Antibody variants against ribosome hibernation promoting factor

Binding the exposed side of a β-sheet poses a chemical problem: oily and charged side chains lie close together, and covering the former risks stripping water from the latter. The site here, on ribosome hibernation promoting factor from Betaproteobacteria, consisted of such strands with neighbouring loops and a little helix. The binder was an antibody Fv. All structures and binding effects below were computed, and would need confirming by experiment.

Target sequence: MNLKINSRHVEVTPGMREHLEAGFAKIRKHFDHVIDASAFLIVDKAKEKDLRQTAEITIHLKGKELFAQAHHSDLYHAMDAVVDKLERQVVKHKEKIQDHHHEKHLD

Starting design: VH: QVQLQQSGGGLVQPGGSMKIFCAASGFTFSRFLMDWVRQSPEKGLEWVAEIKNKVQKYETYYAESVKGRFTITRDDSKSRMSLQMNSLRAEDTGIYYCSGFHNFDDYWGQGTTVTVSS VL: DIQLTQTPLSLPVSLGDQASISCRSSQSLLDNPEDANLHWYLQKPGQSPKLLIYKTTDLQSGVPDRFSGSGSGTDFTLKISSVEAEDLGVYFCSQTSGLLTFGGGTKLEIK

In silico complex, binder last:
Amino acid sequence: MNLKINSRHVEVTPGMREHLEAGFAKIRKHFDHVIDASAFLIVDKAKEKDLRQTAEITIHLKGKELFAQAHHSDLYHAMDAVVDKLERQVVKHKEKIQDHHHEKHLD
Amino acid sequence: QVQLQQSGGGLVQPGGSMKIFCAASGFTFSRFLMDWVRQSPEKGLEWVAEIKNKVQKYETYYAESVKGRFTITRDDSKSRMSLQMNSLRAEDTGIYYCSGFHNFDDYWGQGTTVTVSS
Amino acid sequence: DIQLTQTPLSLPVSLGDQASISCRSSQSLLDNPEDANLHWYLQKPGQSPKLLIYKTTDLQSGVPDRFSGSGSGTDFTLKISSVEAEDLGVYFCSQTSGLLTFGGGTKLEIK
């Protein structure tokens, strides 16, 4: 299952793709079944001093959506922040499930 | 079903003001970047303004031709966007479309006509 | 701003013909060569524009595979392998590498 990546006001480089895919791989290890996942990258093109880079990741599981977004002056830091937020959500979701049954975690 | 429903528009004299609206339904409006795009026989499709989502602090951007005269705003709690147009000129005449973009979703309203004429 | 120039302005065809529309940008759309944010829209009479192709080659959901896109850098092409009546209208290229801009349009019409 592949991470679909789209963007606005920024071109997605191979380095950006690899970085997002590595982050998604860390998150994906915690799921038995992922329906789909996508990433969305946005850059502010204002002439102001601060360019703000935004990253989003959406993961659809059966009956549930996990979603995080973050921005930073550096796009790679925004990507890392989104991955960190999603990892926290995944840990909470996994702990909730483990409290009620025993399940193998499959990727 | 997904819909961007536009309202407002009509005839206005040069130098006048007008506000046009775009109401969203059927999708998570607060995630979307929202734009106004106008169309005229002279210039074709012309981008007018964009307003970012909450994560990007609702930053606004304007085409040079409208900067200082037009104000784009949004209200995520009502799933609504608007464009305030002041100091209108004949060259602002056209069909105004609201447009929303997020991820792989690209939605357009039906258009509303603004005519600036004496 | 990135300017987009479309050719031709009008493209008369017979149904079943192949059609080809060009879009040239004033600046290269990629600092690297993988995915240009160059898109194609169709506007039918009395309707708003509808996205057909995004990121140069990718078909929007529900768009038939007789449509294809290609190009890189400054030169981009939309092709229709066999024109059908529902394909008639005005085609616009657009780009979102910088601030959104549109080409001048190409009217696809019956001879």
């Amino acid at each position: 299952m592949n991470l679909k990546i789209n963007s606005r006001h920024v071109e997605v480089t191979p380095g950006m793709r690899e970085h997002l895919e590595a982050g998604f791989a860390k998150i994906r290890k915690h799921f038995d079944h992922v329906i789909d996942a996508s990433a969305f990258l946005i850059v502010d093109k204002a002439k102001e001093k601060d360019l703000r880079q935004t990253a989003e990741i959406t993961i659809h599981l059966k009956g549930k959506e996990l979603f995080a977004q973050a921005h930073h002056s550096d796009l790679y830091h925004a990507m890392d922040a989104v991955v960190d937020k999603l990892e926290r959500q995944v840990v909470k979701h996994k702990e909730k499930i483990q409290d009620h049954h025993h399940e193998k975690h499959l990727d | 079903q997904v819909q961007l429903q536009q309202s407002g528009g009509g005839l206005v004299q040069p130098g006048g003001s007008m506000k046009i609206f775009c109401a969203a339904s059927g999708f998570t409006f607060s995630r979307f970047l929202m734009d106004w795009v106008r169309q005229s026989p002279e210039k074709g499709l012309e981008w007018v303004a964009e307003i970012k989502n909450k994560v990007q602090k609702y930053e606004t951007y304007y085409a040079e031709s409208v900067k200082g005269r037009f104000t784009i705003t949004r209200d995520d709690s009502k799933s609504r966007m608007s464009l305030q147009m002041n100091s209108l000129r004949a060259e602002d005449t056209g069909i105004y479309y609201c447009s929303g973009f997020h991820n792989f979703d690209d939605y357009w309203g039906q258009g509303t006509t603004v005519t600036v004429s004496s | 701003d990135i300017q987009l120039t479309q050719t031709p302005l009008s493209l008369p065809v017979s149904l079943g013909d192949q059609a080809s529309i060009s879009c040239r940008s004033s600046q290269s759309l990629l600092d690297n060569p993988e995915d240009a944010n160059l898109h194609w829209y169709l506007q039918k009479p009395g309707q708003s524009p509808k996205l057909l192709i995004y990121k140069t080659t990718d078909l929007q959901s529900g768009v038939p595979d007789r449509f294809s896109g290609s190009g890189s850098g400054t030169d981009f092409t939309l092709k229709i392998s066999s024109v059908e009546a529902e394909d008639l209208g005005v085609y616009f290229c657009s780009q979102t590498s910088g601030l959104l801009t549109f080409g001048g349009g190409t009217k696809l019409e019956i001879k």

Numbering runs sequentially along each chain. Antibody residues are marked heavy or light; the others belong to the target.

1. Heavy F104Y added a hydroxyl to a CDR-H3 ring that rested against the target's Lys4, Ile5 and Asn6. For binding, the edit was predicted to be harmful. The variant could not be placed reliably, so its contacts were unknown, but the hydroxyl may have lacked room or a partner.

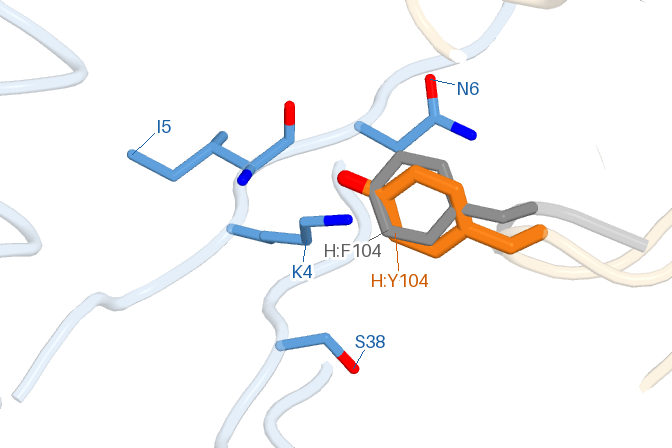
Heavy F104Y near Lys4, Ile5 and Asn6, with the old side chain gray, the new one orange and the target's residues blue. Dashes in these pictures mark polar contacts in a single prediction; only those that persist from model to model count as bonds in the text.

2. Heavy L33Y replaced a CDR-H1 leucine lying against Arg8 and Ile42. Engineered into the running best, it greatly loosened predicted binding. No dependable pose emerged; tyrosine was probably too bulky for that space.

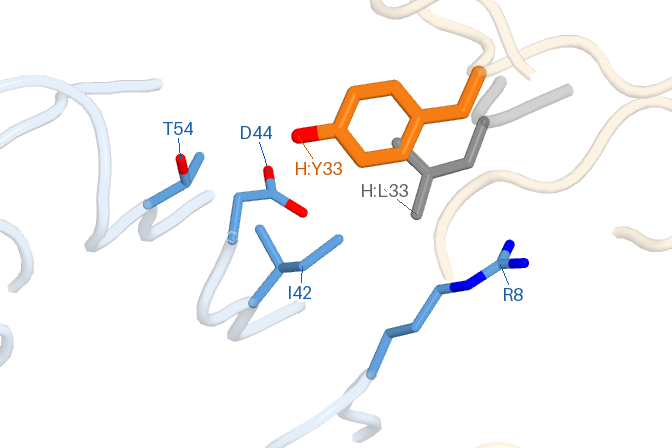
Heavy L33Y with target Arg8, Ile42, Asp44 and Thr54.

3. Light A36R put a long, positive side chain in CDR-L1, where alanine just grazed Glu11. The running best was expected to remain by far the better binder. The variant's placement was uncertain. A nearby opposite charge was apparently not enough, perhaps because arginine crowded the loop.

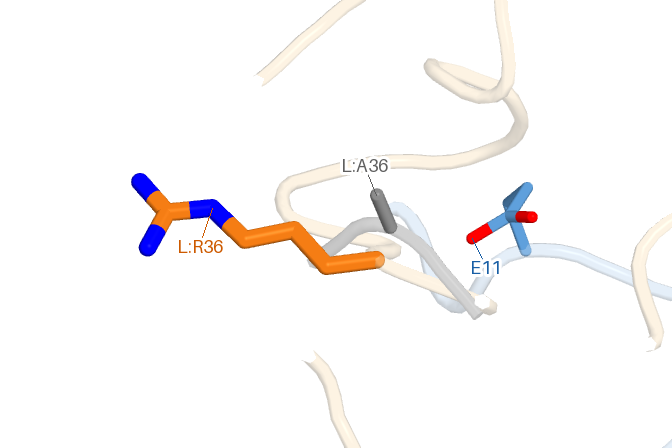
Light A36R, laid onto the earlier design's pose, beside target Glu11.

4. Heavy Q56H changed a CDR-H2 glutamine touching Ile42 and Thr54. Predicted affinity roughly matched the running best, which stayed. The histidine met Ile42 and Arg52 and hydrogen-bonded to Thr54, but heavy Arg31 lost its salt bridge to Glu65, and heavy Val55 left Gln69. Gains and losses may have cancelled.

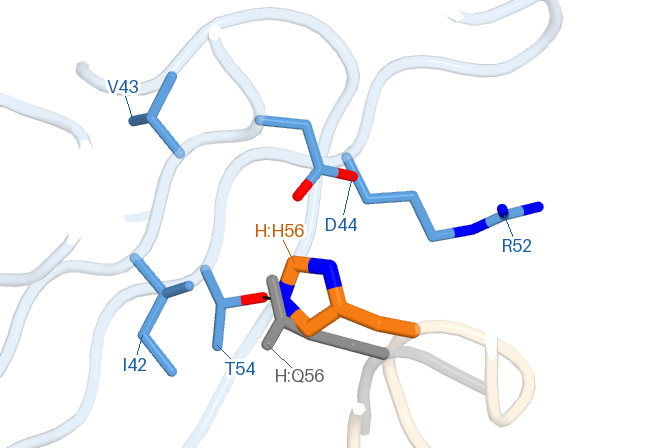
Heavy Q56H with target Ile42, Arg52 and Thr54.

5. Heavy V55I and heavy N103H came together. The CDR-H2 valine touched Gln69 and His71, with a backbone hydrogen bond to the latter; the CDR-H3 asparagine hydrogen-bonded to Ser38 and, through its backbone, Asn6. The pair was predicted to benefit binding and was carried forward. Isoleucine gave up the His71 hydrogen bond but extended its reach to Thr54 and Ala70. Histidine kept asparagine's bonds, added one to Glu56, and settled against Ser38, Ala39 and Phe40. Fuller coverage of the sheet probably helped, though neither edit could be credited alone.

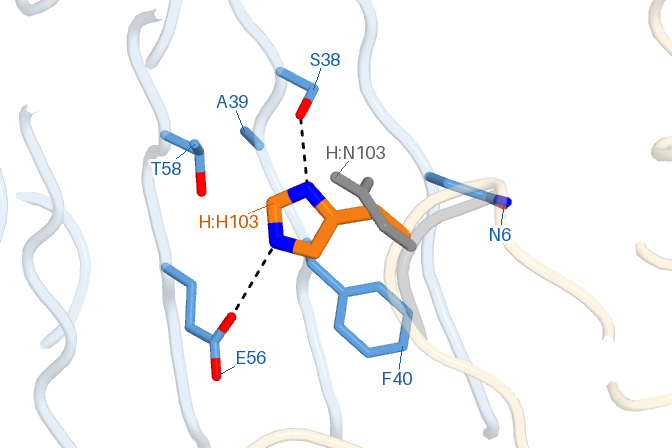
Heavy N103H with target Asn6, Ser38, Ala39, Phe40 and Glu56.

6. Heavy H103L, heavy F104Y and light N37K altered the new histidine, the adjacent ring on Lys4 through Asn6 and Ser38, and a CDR-L1 asparagine hydrogen-bonded to Val10 and Glu11. Together they sharply weakened modelled binding, leaving no trustworthy pose. Leucine could not make histidine's side-chain hydrogen bonds, and the tyrosine had already fared poorly alone, so several causes were plausible.

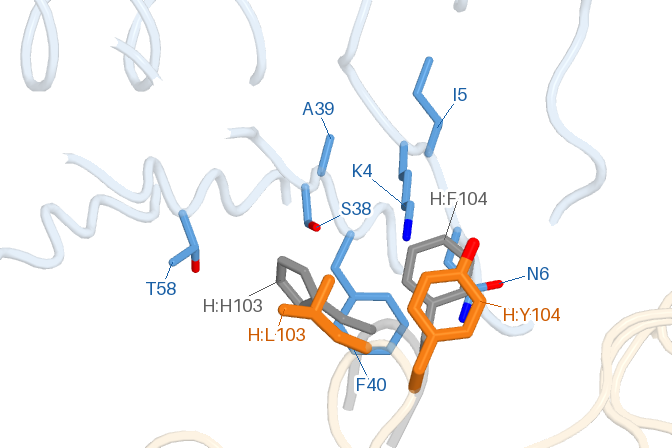
Heavy H103L and F104Y with target Lys4, Ile5, Asn6, Ser38 and Phe40.

7. Heavy K57W, light L30Y and light S97Q enlarged a CDR-H2 lysine with no lasting target contact, a CDR-L1 leucine against Glu11, and a CDR-L3 serine hydrogen-bonded to Glu11. The running best was predicted to outperform this variant by a wide margin. Crowding around Glu11 was a possible cause, but without a reliable pose it remained a guess.

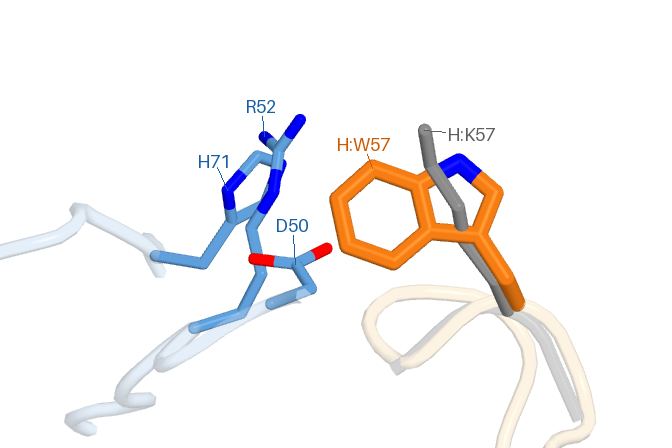
Heavy K57W near target Asp50, Arg52 and His71.

8. Light L29F changed a CDR-L1 leucine that had no consistent contact with the target. Computed affinity increased, and the variant became the running best. The phenylalanine only brushed Glu11, which hardly explained the gain; it may have steadied its own loop.

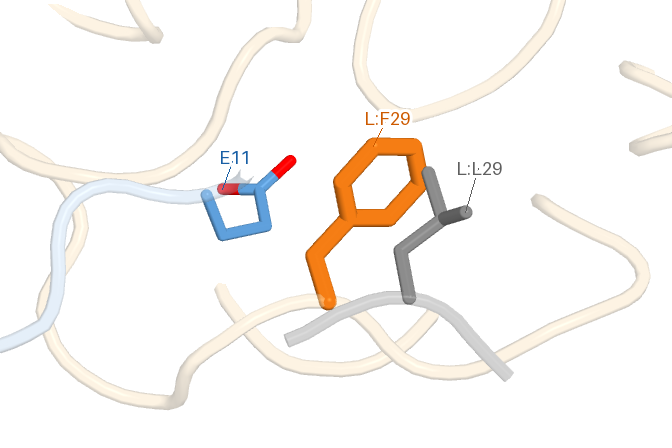
Light L29F beside target Glu11.

9. Heavy F104D and light N37K introduced charges in place of the ring on the target's first strand and the asparagine bonded to Ser7, Val10 and Glu11. The predicted effect on binding was severely harmful. No convincing pose was found. Both charges may have been costly to bury, and lysine could not reproduce the amide's hydrogen bonding.

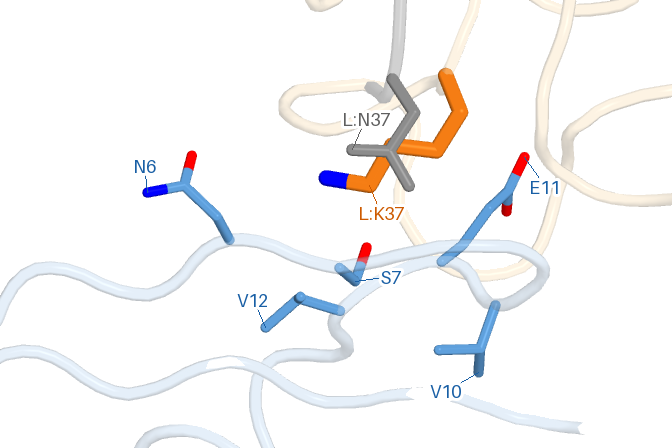
Light N37K with target Ser7, Val10 and Glu11.

10. Heavy E50D, heavy F101L and light S97T changed a CDR-H2 glutamate that salt-bridged Arg8 and hydrogen-bonded to His9, a CDR-H3 ring against Arg8 and Phe40, and the serine bonded to Glu11. The combination tightened predicted binding and was carried forward. Aspartate scarcely reached its former partners, leucine kept only Phe40, and threonine preserved serine's contacts. Elsewhere, heavy Leu33 reached Phe40, heavy His103 reached Ile57, and light Leu30 gained a backbone hydrogen bond to Glu11 as light Asn37 let go of it. The smaller heavy-chain residues may have let the sheet sit closer, but individual contributions were unresolved.

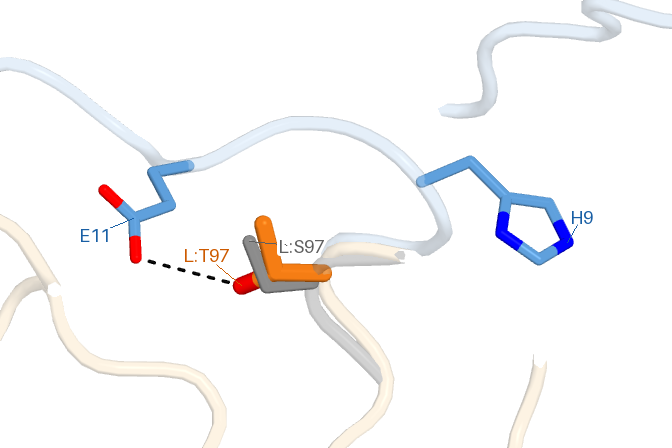
Light S97T with target His9 and Glu11.

11. Heavy F104I swapped the ring on Lys4, Ile5, Asn6 and Ser38 for a branched hydrocarbon. The running best was expected to bind far better. Isoleucine only skimmed Asn6, heavy His103 lost its backbone bond there, and heavy Leu33 left Phe40 and Ile42. New polar contacts from heavy Asp50 and heavy Tyr61 did not compensate. Taken with the tyrosine result, this suggested a need for a flat, wholly nonpolar ring.

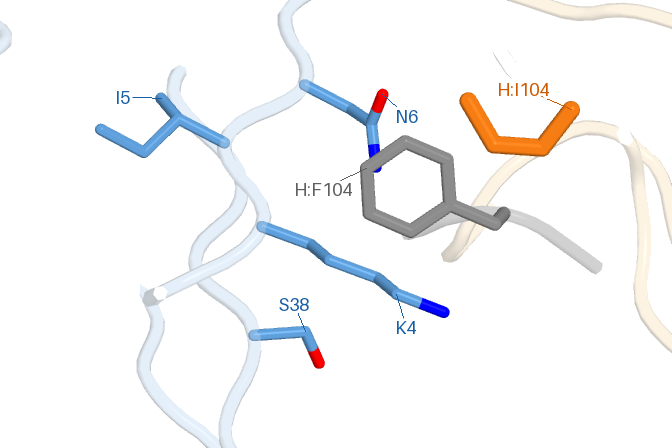
Heavy F104I with target Lys4, Ile5, Asn6 and Ser38.

12. Light L30S shortened a leucine that leaned on Glu11 and hydrogen-bonded to it through the backbone. Predicted affinity was about level with the running best, which was retained. Serine kept only the backbone bond, while heavy Lys52 and heavy Gln56 engaged Asp44. Either the leucine side chain mattered little or those gains offset its loss.

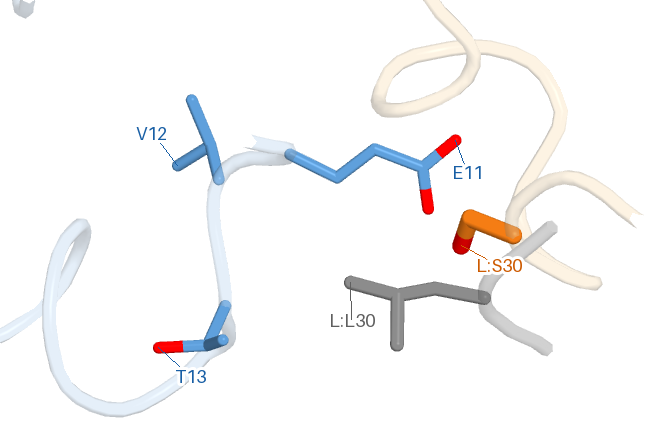
Light L30S with target Glu11, Val12 and Thr13.

13. Heavy R31G, heavy D50N and heavy L101F removed a CDR-H1 arginine that salt-bridged Glu65 and lay against Phe67, neutralised the aspartate near Arg8 and His9, and restored the ring beside Phe40. The set was predicted to be very harmful to binding. Phenylalanine regained Arg8, but glycine and asparagine made no sustained contacts, and light Asp35 lost its salt bridge to Arg17. Poorer charge pairing was a likely contributor.

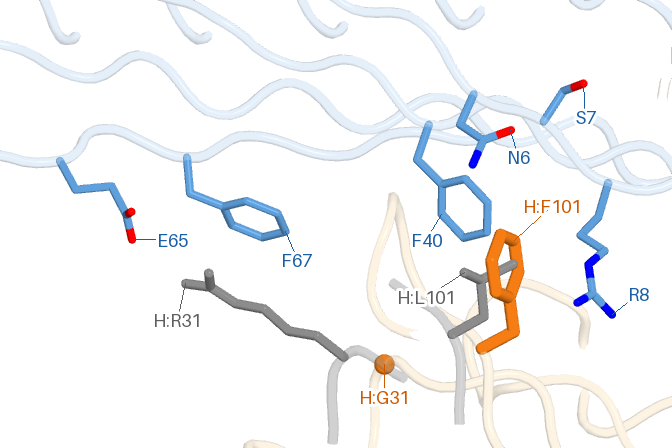
Heavy L101F and R31G with target Arg8, Phe40, Glu65 and Phe67.

14. Heavy K52L and light T56V made nonpolar a CDR-H2 lysine in faint contact with His9 and Asp44, and a CDR-L2 threonine with no regular target contact. Modelled binding loosened greatly. Leucine grazed His9 and Ile42, and valine stayed clear. Heavy Asp50 bonded to Arg8 and His9, but heavy Arg31 lost Glu65, heavy Ile55 lost Ala70, and heavy Gln56 no longer lay against Thr54. The antibody may have shifted, though which edit was responsible was unclear.

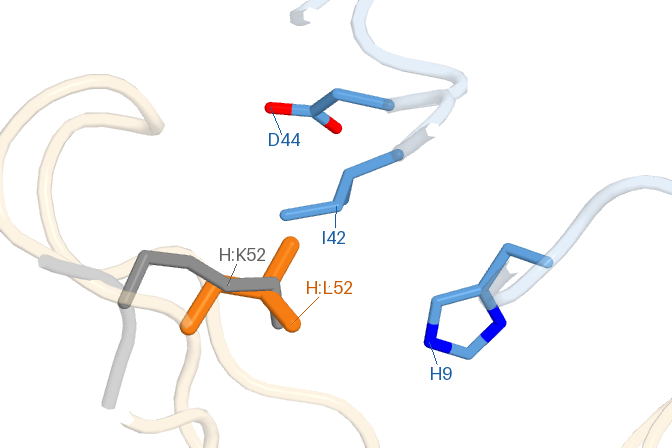
Heavy K52L with target His9, Ile42 and Asp44.

15. Heavy D50E and heavy K52L lengthened the aspartate that just reached Arg8 and His9, and replaced the lysine near His9 and Asp44. The variant was expected to roughly match the running best, which stayed. Glutamate recovered the Arg8 salt bridge and His9 hydrogen bond, while leucine brushed Asp44. Either glutamate offset a cost of the leucine, or the previous variant's drop owed more to light T56V.

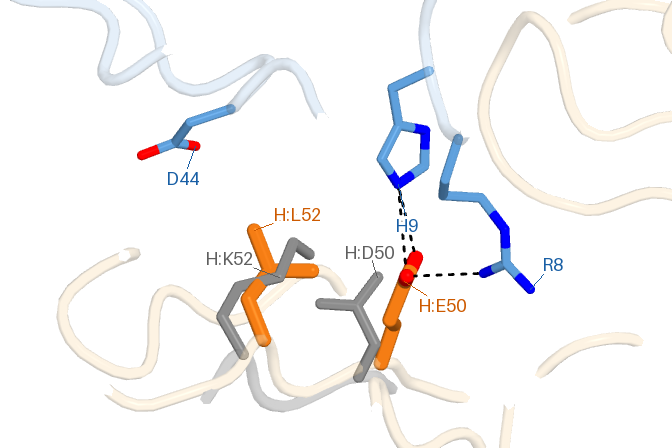
Heavy D50E and K52L with target Arg8, His9 and Asp44.

The overall best was variant 10, carrying heavy E50D, V55I, F101L and N103H with light L29F and S97T. It had a confidently modelled interface and was predicted to bind far better than the start.

Final design: VH: QVQLQQSGGGLVQPGGSMKIFCAASGFTFSRFLMDWVRQSPEKGLEWVADIKNKIQKYETYYAESVKGRFTITRDDSKSRMSLQMNSLRAEDTGIYYCSGLHHFDDYWGQGTTVTVSS VL: DIQLTQTPLSLPVSLGDQASISCRSSQSFLDNPEDANLHWYLQKPGQSPKLLIYKTTDLQSGVPDRFSGSGSGTDFTLKISSVEAEDLGVYFCSQTTGLLTFGGGTKLEIK

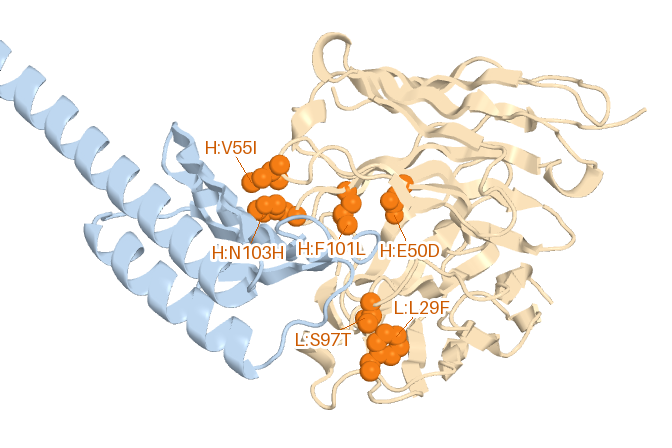
The final complex, with the target pale blue, the binder pale orange and side chains that differ from the start as orange spheres.

For this target, the predictions favored close coverage of the sheet. The clearest preferences were phenylalanine at heavy 104, against Lys4 through Asn6, and leucine over tyrosine at heavy 33, beside Phe40 and Ile42. With support from combined edits only, they favored histidine at heavy 103 to bond with Ser38 and Glu56, isoleucine at heavy 55 over Gln69 through His71, and leucine at heavy 101 on Phe40.

The favored design also paired charges: heavy Asp35 with Arg8, heavy Arg31 with Glu65, and light Asp35 with Arg17. Along Ser7 through Glu11 it used compact hydrogen-bonding residues, light Asn37 and light Thr97, with light Phe29 nearby. Heavy 56 tolerated histidine, and light 30 serine.

The predictions argued against tyrosine or isoleucine at heavy 104 and arginine at light 36. Less certainly, they disfavored lysine at light 37, larger residues at light 30 and 97 together, and removing the charges at heavy 31 and 50.